Biochemist: The target is YtxJ, a bacillithiol system redox-active protein from Bacteroidota, or possibly one domain of it.

Target sequence: MDWNYINQLSELEAAIKLSEDKPVLLFKHSTRCSISTGALSRLERKWETETGKKVTPYFLDLIRYRQLSDAIAIQTGVQHESPQLIVLHKGKVLYSASHNGIVYDEIIESLHAA

Starting nanobody: DVQLVESGGGLVQPGGSLRLSCAASGFTLSDYLTGWFRQAPGKEREFIGAIQWENDVPYYAISERGRFTISRDNSKNTLYLQMNSLRPEDTAVYYCAAGRWVQEGDSRYPEIHYWGQGTLVTVSS

Backbone model:
Amino acid sequence: MDWNYINQLSELEAAIKLSEDKPVLLFKHSTRCSISTGALSRLERKWETETGKKVTPYFLDLIRYRQLSDAIAIQTGVQHESPQLIVLHKGKVLYSASHNGIVYDEIIESLHAA
Amino acid sequence: DVQLVESGGGLVQPGGSLRLSCAASGFTLSDYLTGWFRQAPGKEREFIGAIQWENDVPYYAISERGRFTISRDNSKNTLYLQMNSLRPEDTAVYYCAAGRWVQEGDSRYPEIHYWGQGTLVTVSS
Repeated sequence: MDWNYINQLSELEAAIKLSEDKPVLLFKHSTRCSISTGALSRLERKWETETGKKVTPYFLDLIRYRQLSDAIAIQTGVQHESPQLIVLHKGKVLYSASHNGIVYDEIIESLHAA
Repeated sequence: DVQLVESGGGLVQPGGSLRLSCAASGFTLSDYLTGWFRQAPGKEREFIGAIQWENDVPYYAISERGRFTISRDNSKNTLYLQMNSLRPEDTAVYYCAAGRWVQEGDSRYPEIHYWGQGTLVTVSS
């Protein structure tokens, strides 16, 4: 699984702009949280090459980049949780889930809502 | 006393432009997360965008398609919304708001402290 890292605001804005064309996945990871580590591991284990053709994955360290995590919450209207995964496409949130609610098969299903 | 007052609304033709102002009194806008919302008749209030107290870089709702620009003039304690290429679906009451982030354990969310009264924008031929 090849993550695209968001480390500054310009990268977040670029990801949101790309979501106008192809779905974008924002994963907000907490390095201080075992639930977040578990969610990341499950996601990486299930991720397939064909998945990357359907959605572009972005990674945010929400502890280090709190301001960017805040910007995601403001722009998406999804209240912050840790960890959290949000799928964006064409100005809409297709999927959002937090903690153990982050499920790979549900993410894939959300992409069919287009 | 503490107030947010919007101005600049009115009737405009499709394709036109308007600039809304939101003047704050009784508090300093740059100490707050400040932004714009709108509410069309019969619909829920919709977020447009905001500026955080930490810098002057605006953040826009993901549904925003680049026609609106938010700015803040700290010397005038005023927030602006520049709207271009207006369409009939932009007809709404526009509100400015000011709030602060709240952190409660793992949860983090904006709490709105002040709302303006709203200014009506009508986009019609």

Where is the site?

Structural biologist: It spans a helical face carrying the target's Asp70, Ile74 and Gln75, and a loop from Gln79 to Ser82. Numbering runs sequentially along each chain, not by an antibody scheme. All structures and outcomes here are predictions, not measurements.

Biochemist: What does the nanobody mutation Tyr109Lys do?

Structural biologist: Tyr109, in CDR3, rests against target Gln79. The mutation is predicted to weaken binding greatly. No reliable pose emerges, so a need for the ring is only an inference.

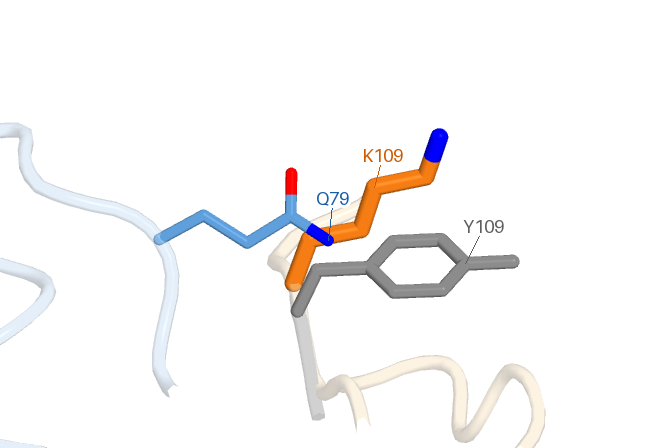
Tyr109Lys beside target Gln79, with the old side chain gray, the new one orange and target residues blue. Here and below, any dashes link polar atoms that lie close in one sampled model; the text counts only contacts that most of the models share.

Biochemist: And Trp101Met?

Structural biologist: Trp101, in CDR3, lies against target Asp70 and Ile74. This candidate is expected to be a stronger binder and becomes the baseline for further mutations. Methionine keeps both contacts, and its flexible chain may fit more comfortably.

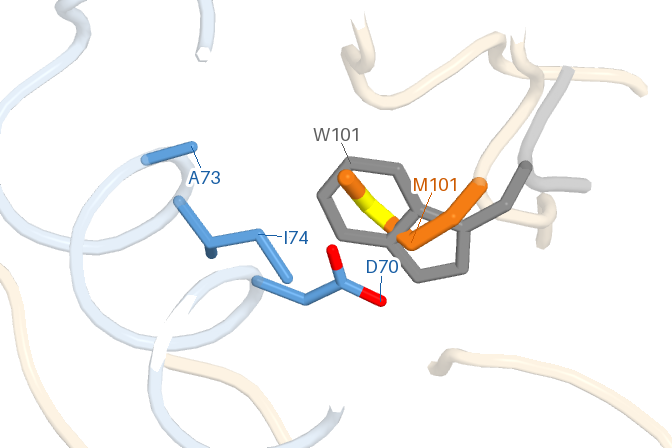
Trp101Met with target Asp70, Ala73 and Ile74.

Biochemist: What about Glu54Asn?

Structural biologist: Glu54, in CDR2, only grazes target Gln67. Predicted binding is about the same, so glutamate stays. Asparagine makes no lasting contact, and a new hydrogen bond from binder Arg65 to the target's Lys90 backbone brings no evident benefit.

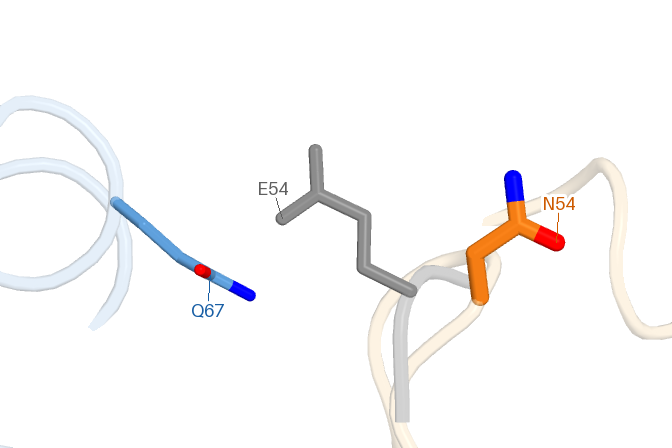
Glu54Asn with target Gln67.

Biochemist: How does Asp106Ser fare?

Structural biologist: Asp106, in CDR3, hydrogen-bonds to the target's His99 and Ser82 backbone. Serine is predicted to weaken binding sharply. The pose becomes uncertain, perhaps because a short, neutral hydroxyl cannot replace the carboxylate.

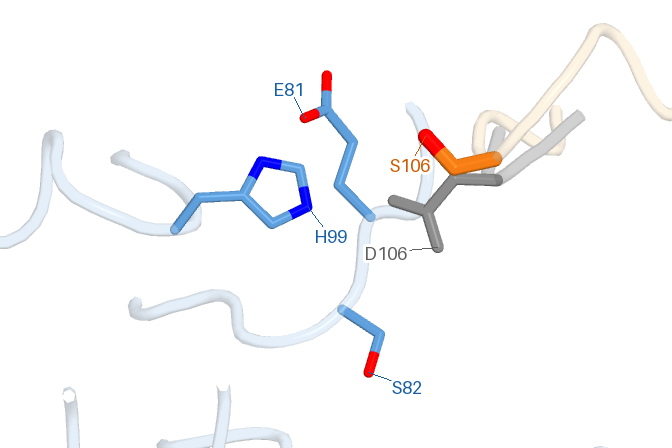
Asp106Ser with target Glu81, Ser82 and His99.

Biochemist: Suppose Tyr109Lys comes together with His113Ala?

Structural biologist: Tyr109 meets target Gln79, while His113, also in CDR3, has no stable contact. The pair is predicted to weaken binding. Neither new residue engages the target steadily. The drop is milder than with Tyr109Lys alone, but the baseline differs too, so His113Ala cannot be credited.

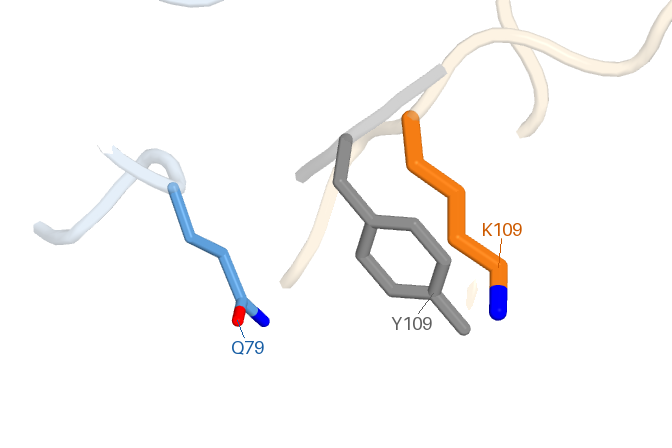
Tyr109Lys with target Gln79.

Biochemist: What happens with Pro110Ser?

Structural biologist: Pro110, in CDR3, has no consistent target partner. The candidate is expected to be a much weaker binder. It has no dependable pose, and contacts don't explain why; proline's rigidity may hold the loop in shape.

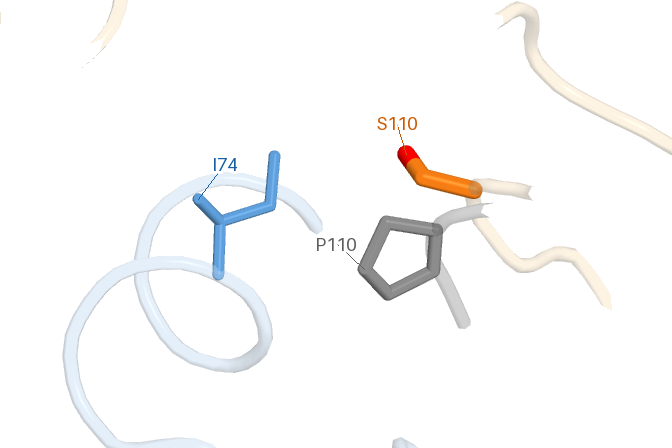
Pro110Ser laid onto the baseline's pose, with target Ile74.

Biochemist: And Asn55Leu with Val57Ile?

Structural biologist: In CDR2, Asn55 brushes target Gln67 and Val57 sits against target Leu9. Together the mutations are predicted to strengthen binding, and both enter the baseline. Leu55 now lies against Gln67, while Ile57 keeps the Leu9 contact. Extra nonpolar surface may help, though this candidate cannot separate their effects.

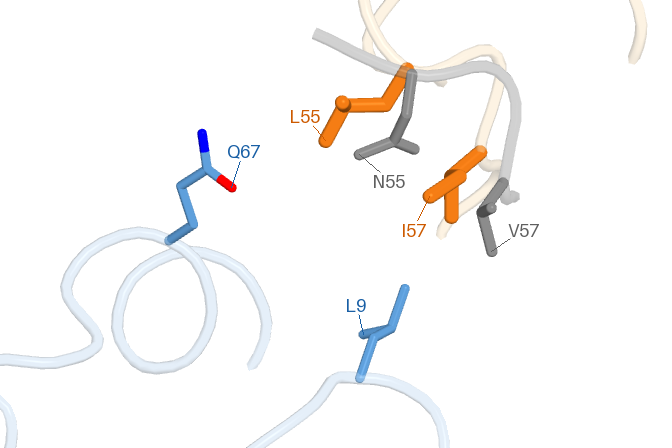
Asn55Leu and Val57Ile with target Leu9 and Gln67.

Biochemist: What does Asp106Tyr do?

Structural biologist: In this baseline, Asp106 lightly touches target His80, Glu81, Ser82 and His99. A weaker binder is expected. Tyrosine skims only His80 and Glu81. Taken with serine, this suggests that the site prefers a compact carboxylate.

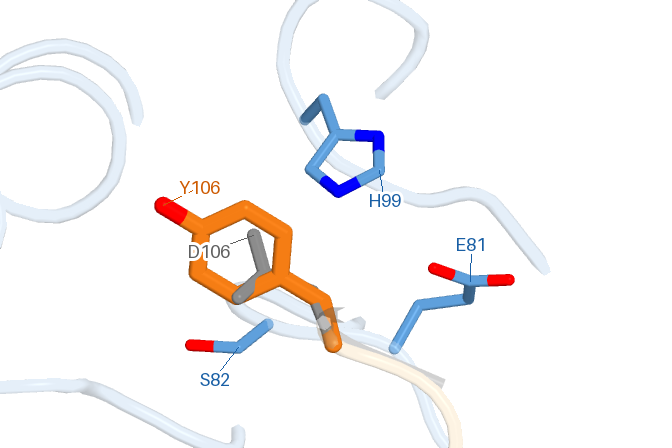
Asp106Tyr with target Glu81, Ser82 and His99.

Biochemist: How about Thr34Ile?

Structural biologist: Thr34, in CDR1, makes no sustained target contact. The mutation is predicted to strengthen binding and joins the baseline. Isoleucine makes none either, and binder Ile57 loosens from target Leu9, so contacts don't account for the gain. An effect on the nanobody's own packing is possible.

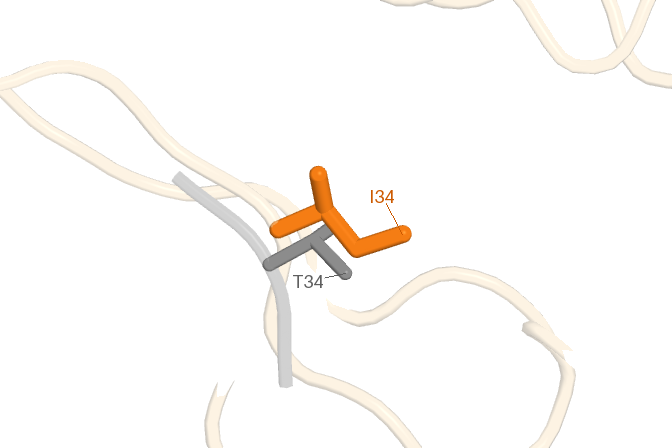
Thr34Ile, with no target residue near enough to draw.

Biochemist: And Met101Arg?

Structural biologist: Met101 presses against target Asp70 and Ile74. Arginine is predicted to weaken binding substantially. It hardly reaches either, and hydrogen bonds vanish from binder Tyr60 to target Gln75 and from binder Asp106 to target Ser82 and His99. Despite the nearby aspartate, a charged group probably suits this partly nonpolar spot poorly.

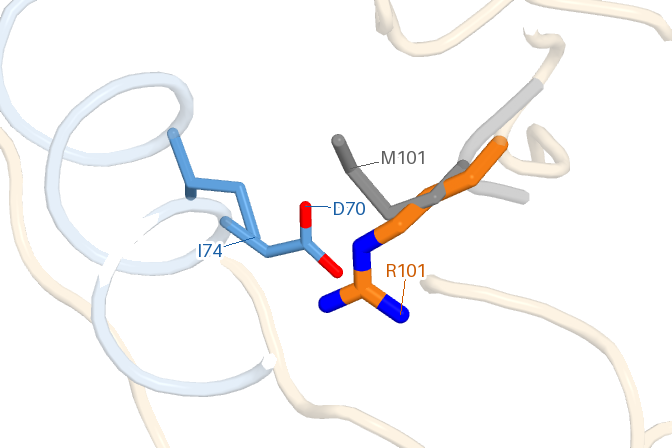
Met101Arg with target Asp70 and Ile74.

Biochemist: What about Met101Leu?

Structural biologist: Against methionine on the same two residues, this is expected to be a weaker binder. Leucine retains both contacts. Binder Ser107 gains a hydrogen bond to target Glu81, binder Pro110 meets target Ile74, and binder Arg108 shifts its packing from target Arg66 to Asp70. Those gains don't explain the decline; the branched chain may fit less well.

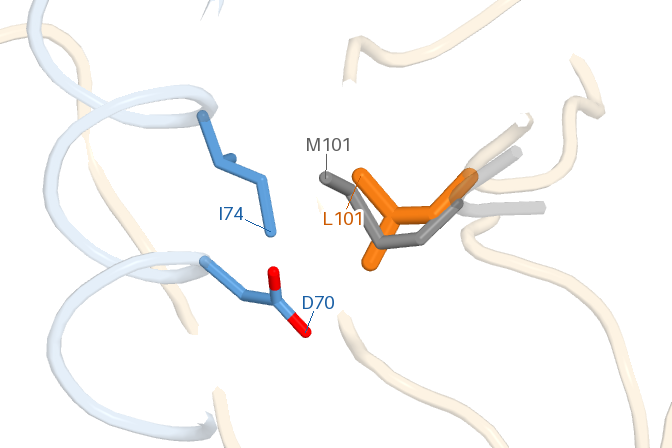
Met101Leu with target Asp70 and Ile74.

Biochemist: How does Ile57Ala compare?

Structural biologist: Ile57 now just grazes target Leu9 and Gln67. Alanine is predicted to weaken binding. It has no steady contact, suggesting that even light nonpolar coverage counts here.

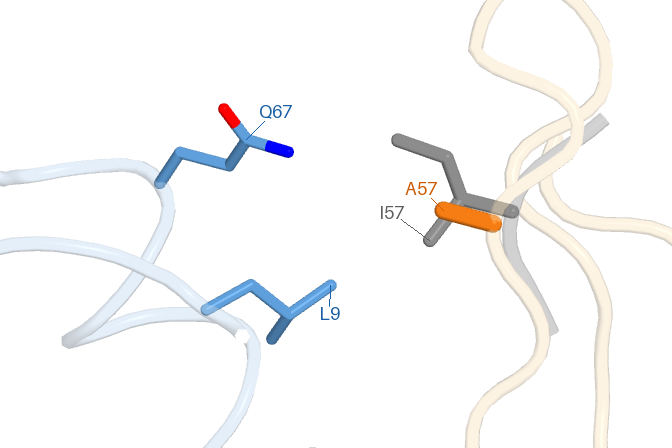
Ile57Ala with target Leu9 and Gln67.

Biochemist: And Tyr59Val?

Structural biologist: Tyr59, in CDR2, nestles among target Leu9, Ala71, Ile74 and Gln75. The candidate is expected to be a weaker binder. Valine keeps only Ile74 and Gln75, apparently too short to span the patch. A new salt bridge between binder Arg65 and target Glu20 does not compensate.

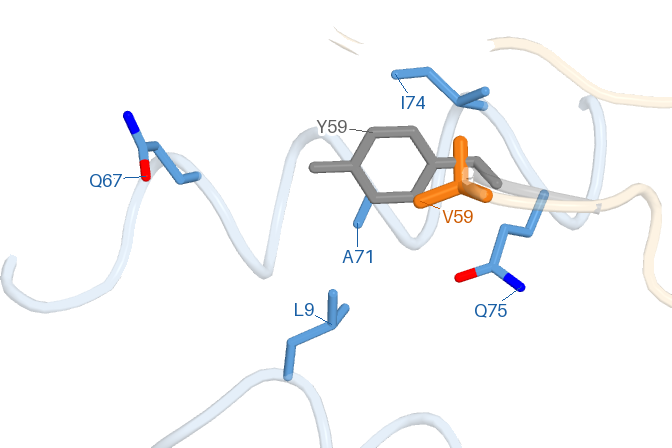
Tyr59Val with target Leu9, Gln67, Ala71, Ile74 and Gln75.

Biochemist: What does Tyr59Trp do?

Structural biologist: Replacing the tyrosine on that same patch with tryptophan is predicted to weaken binding. The larger ring trades target Leu9 for Asp70, while binder Pro110 settles against target Ile74. Both replacements lose Leu9, so tyrosine's reach toward it may matter.

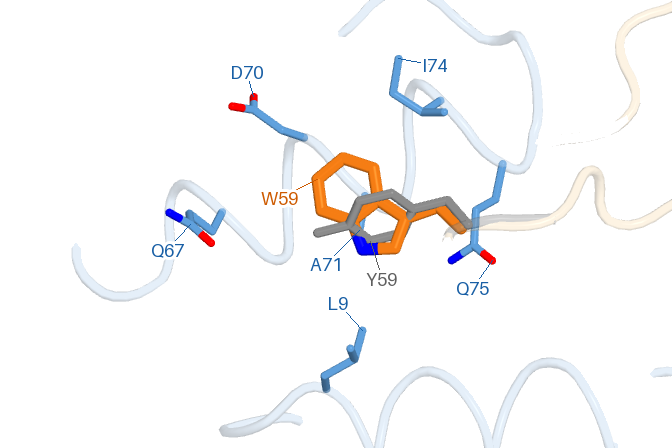
Tyr59Trp with target Leu9, Gln67, Asp70, Ala71, Ile74 and Gln75.

Biochemist: How about Met101His?

Structural biologist: The baseline's Met101 still covers target Asp70 and Ile74. With histidine, a far weaker binder is expected. No trustworthy pose results; a rigid, polar ring may be a poor partner for Ile74.

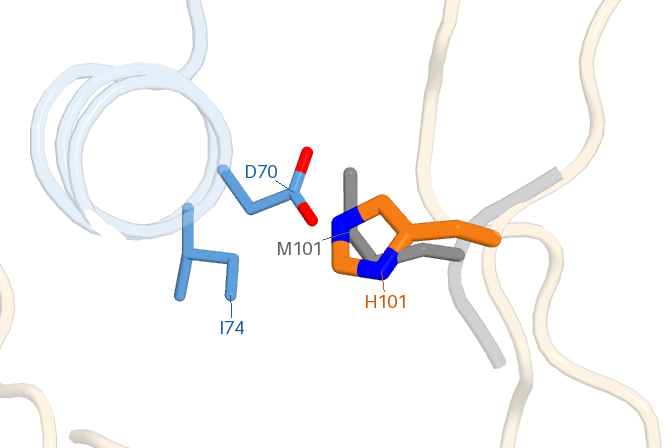
Met101His with target Asp70 and Ile74.

Biochemist: And Ile57Val?

Structural biologist: Ile57 has glancing contact with target Leu9 and Gln67. Predicted binding is essentially unchanged, and isoleucine stays. Valine brushes the same residues, which suggests that Asn55Leu supplied the earlier paired gain.

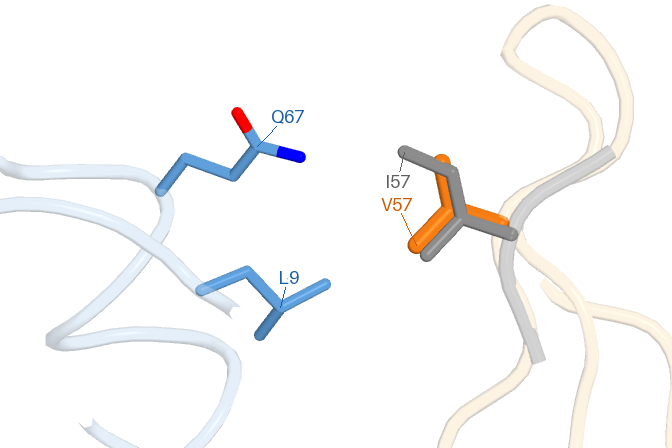
Ile57Val with target Leu9 and Gln67.

Biochemist: What happens with Met101Pro?

Structural biologist: It removes the methionine lying across target Asp70 and Ile74, and is predicted to weaken binding severely. Proline only skims Asp70, and binder Tyr60 loses its hydrogen bond to target Gln75, although binder Ile57 and Arg108 gain packing against target Leu9 and Asp70, respectively. Proline probably lacks the reach and may distort CDR3.

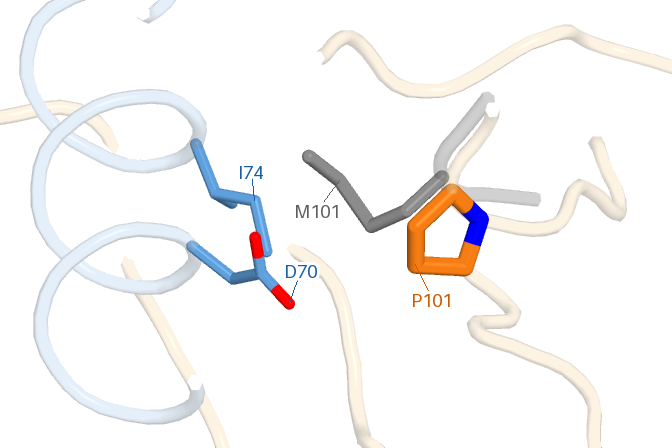
Met101Pro with target Asp70 and Ile74.

Biochemist: Which candidate ranks best overall?

Structural biologist: The one carrying Thr34Ile, Asn55Leu, Val57Ile and Trp101Met. It is expected to be a much stronger binder than the start, and its interface is modelled with confidence.

Its sequence: DVQLVESGGGLVQPGGSLRLSCAASGFTLSDYLIGWFRQAPGKEREFIGAIQWELDIPYYAISERGRFTISRDNSKNTLYLQMNSLRPEDTAVYYCAAGRMVQEGDSRYPEIHYWGQGTLVTVSS

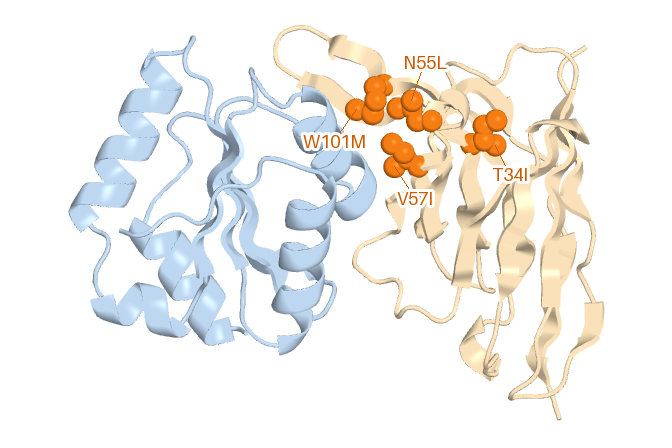
The whole final complex, with the target pale blue, the binder pale orange and side chains that differ from the start as orange spheres.

Biochemist: So what does this target want from a binder?

Structural biologist: The predictions favor nonpolar cover for target Ile74, supplied by binder Leu33, Phe47, Tyr59 and Met101. Binder Tyr60 and Ile62 add backbone hydrogen bonds to target Gln75. In CDR3, Asp106 hydrogen-bonds to target Ser82 and His99, Ser107 and Tyr109 engage target Gln79, and Arg108 forms a salt bridge with target Asp70.

Among the binder positions varied, they favor flexible methionine at 101, tyrosine at 59 and 109, aspartate at 106, isoleucine or valine at 57, and probably leucine at 55. Isoleucine at 34 and proline at 110 are preferred even without steady target contact. They argue most strongly against arginine, histidine or proline at 101, serine at 106 or 110, and lysine at 109. Leucine or tryptophan at 101, valine or tryptophan at 59, tyrosine at 106 and alanine at 57 also carry a predicted cost.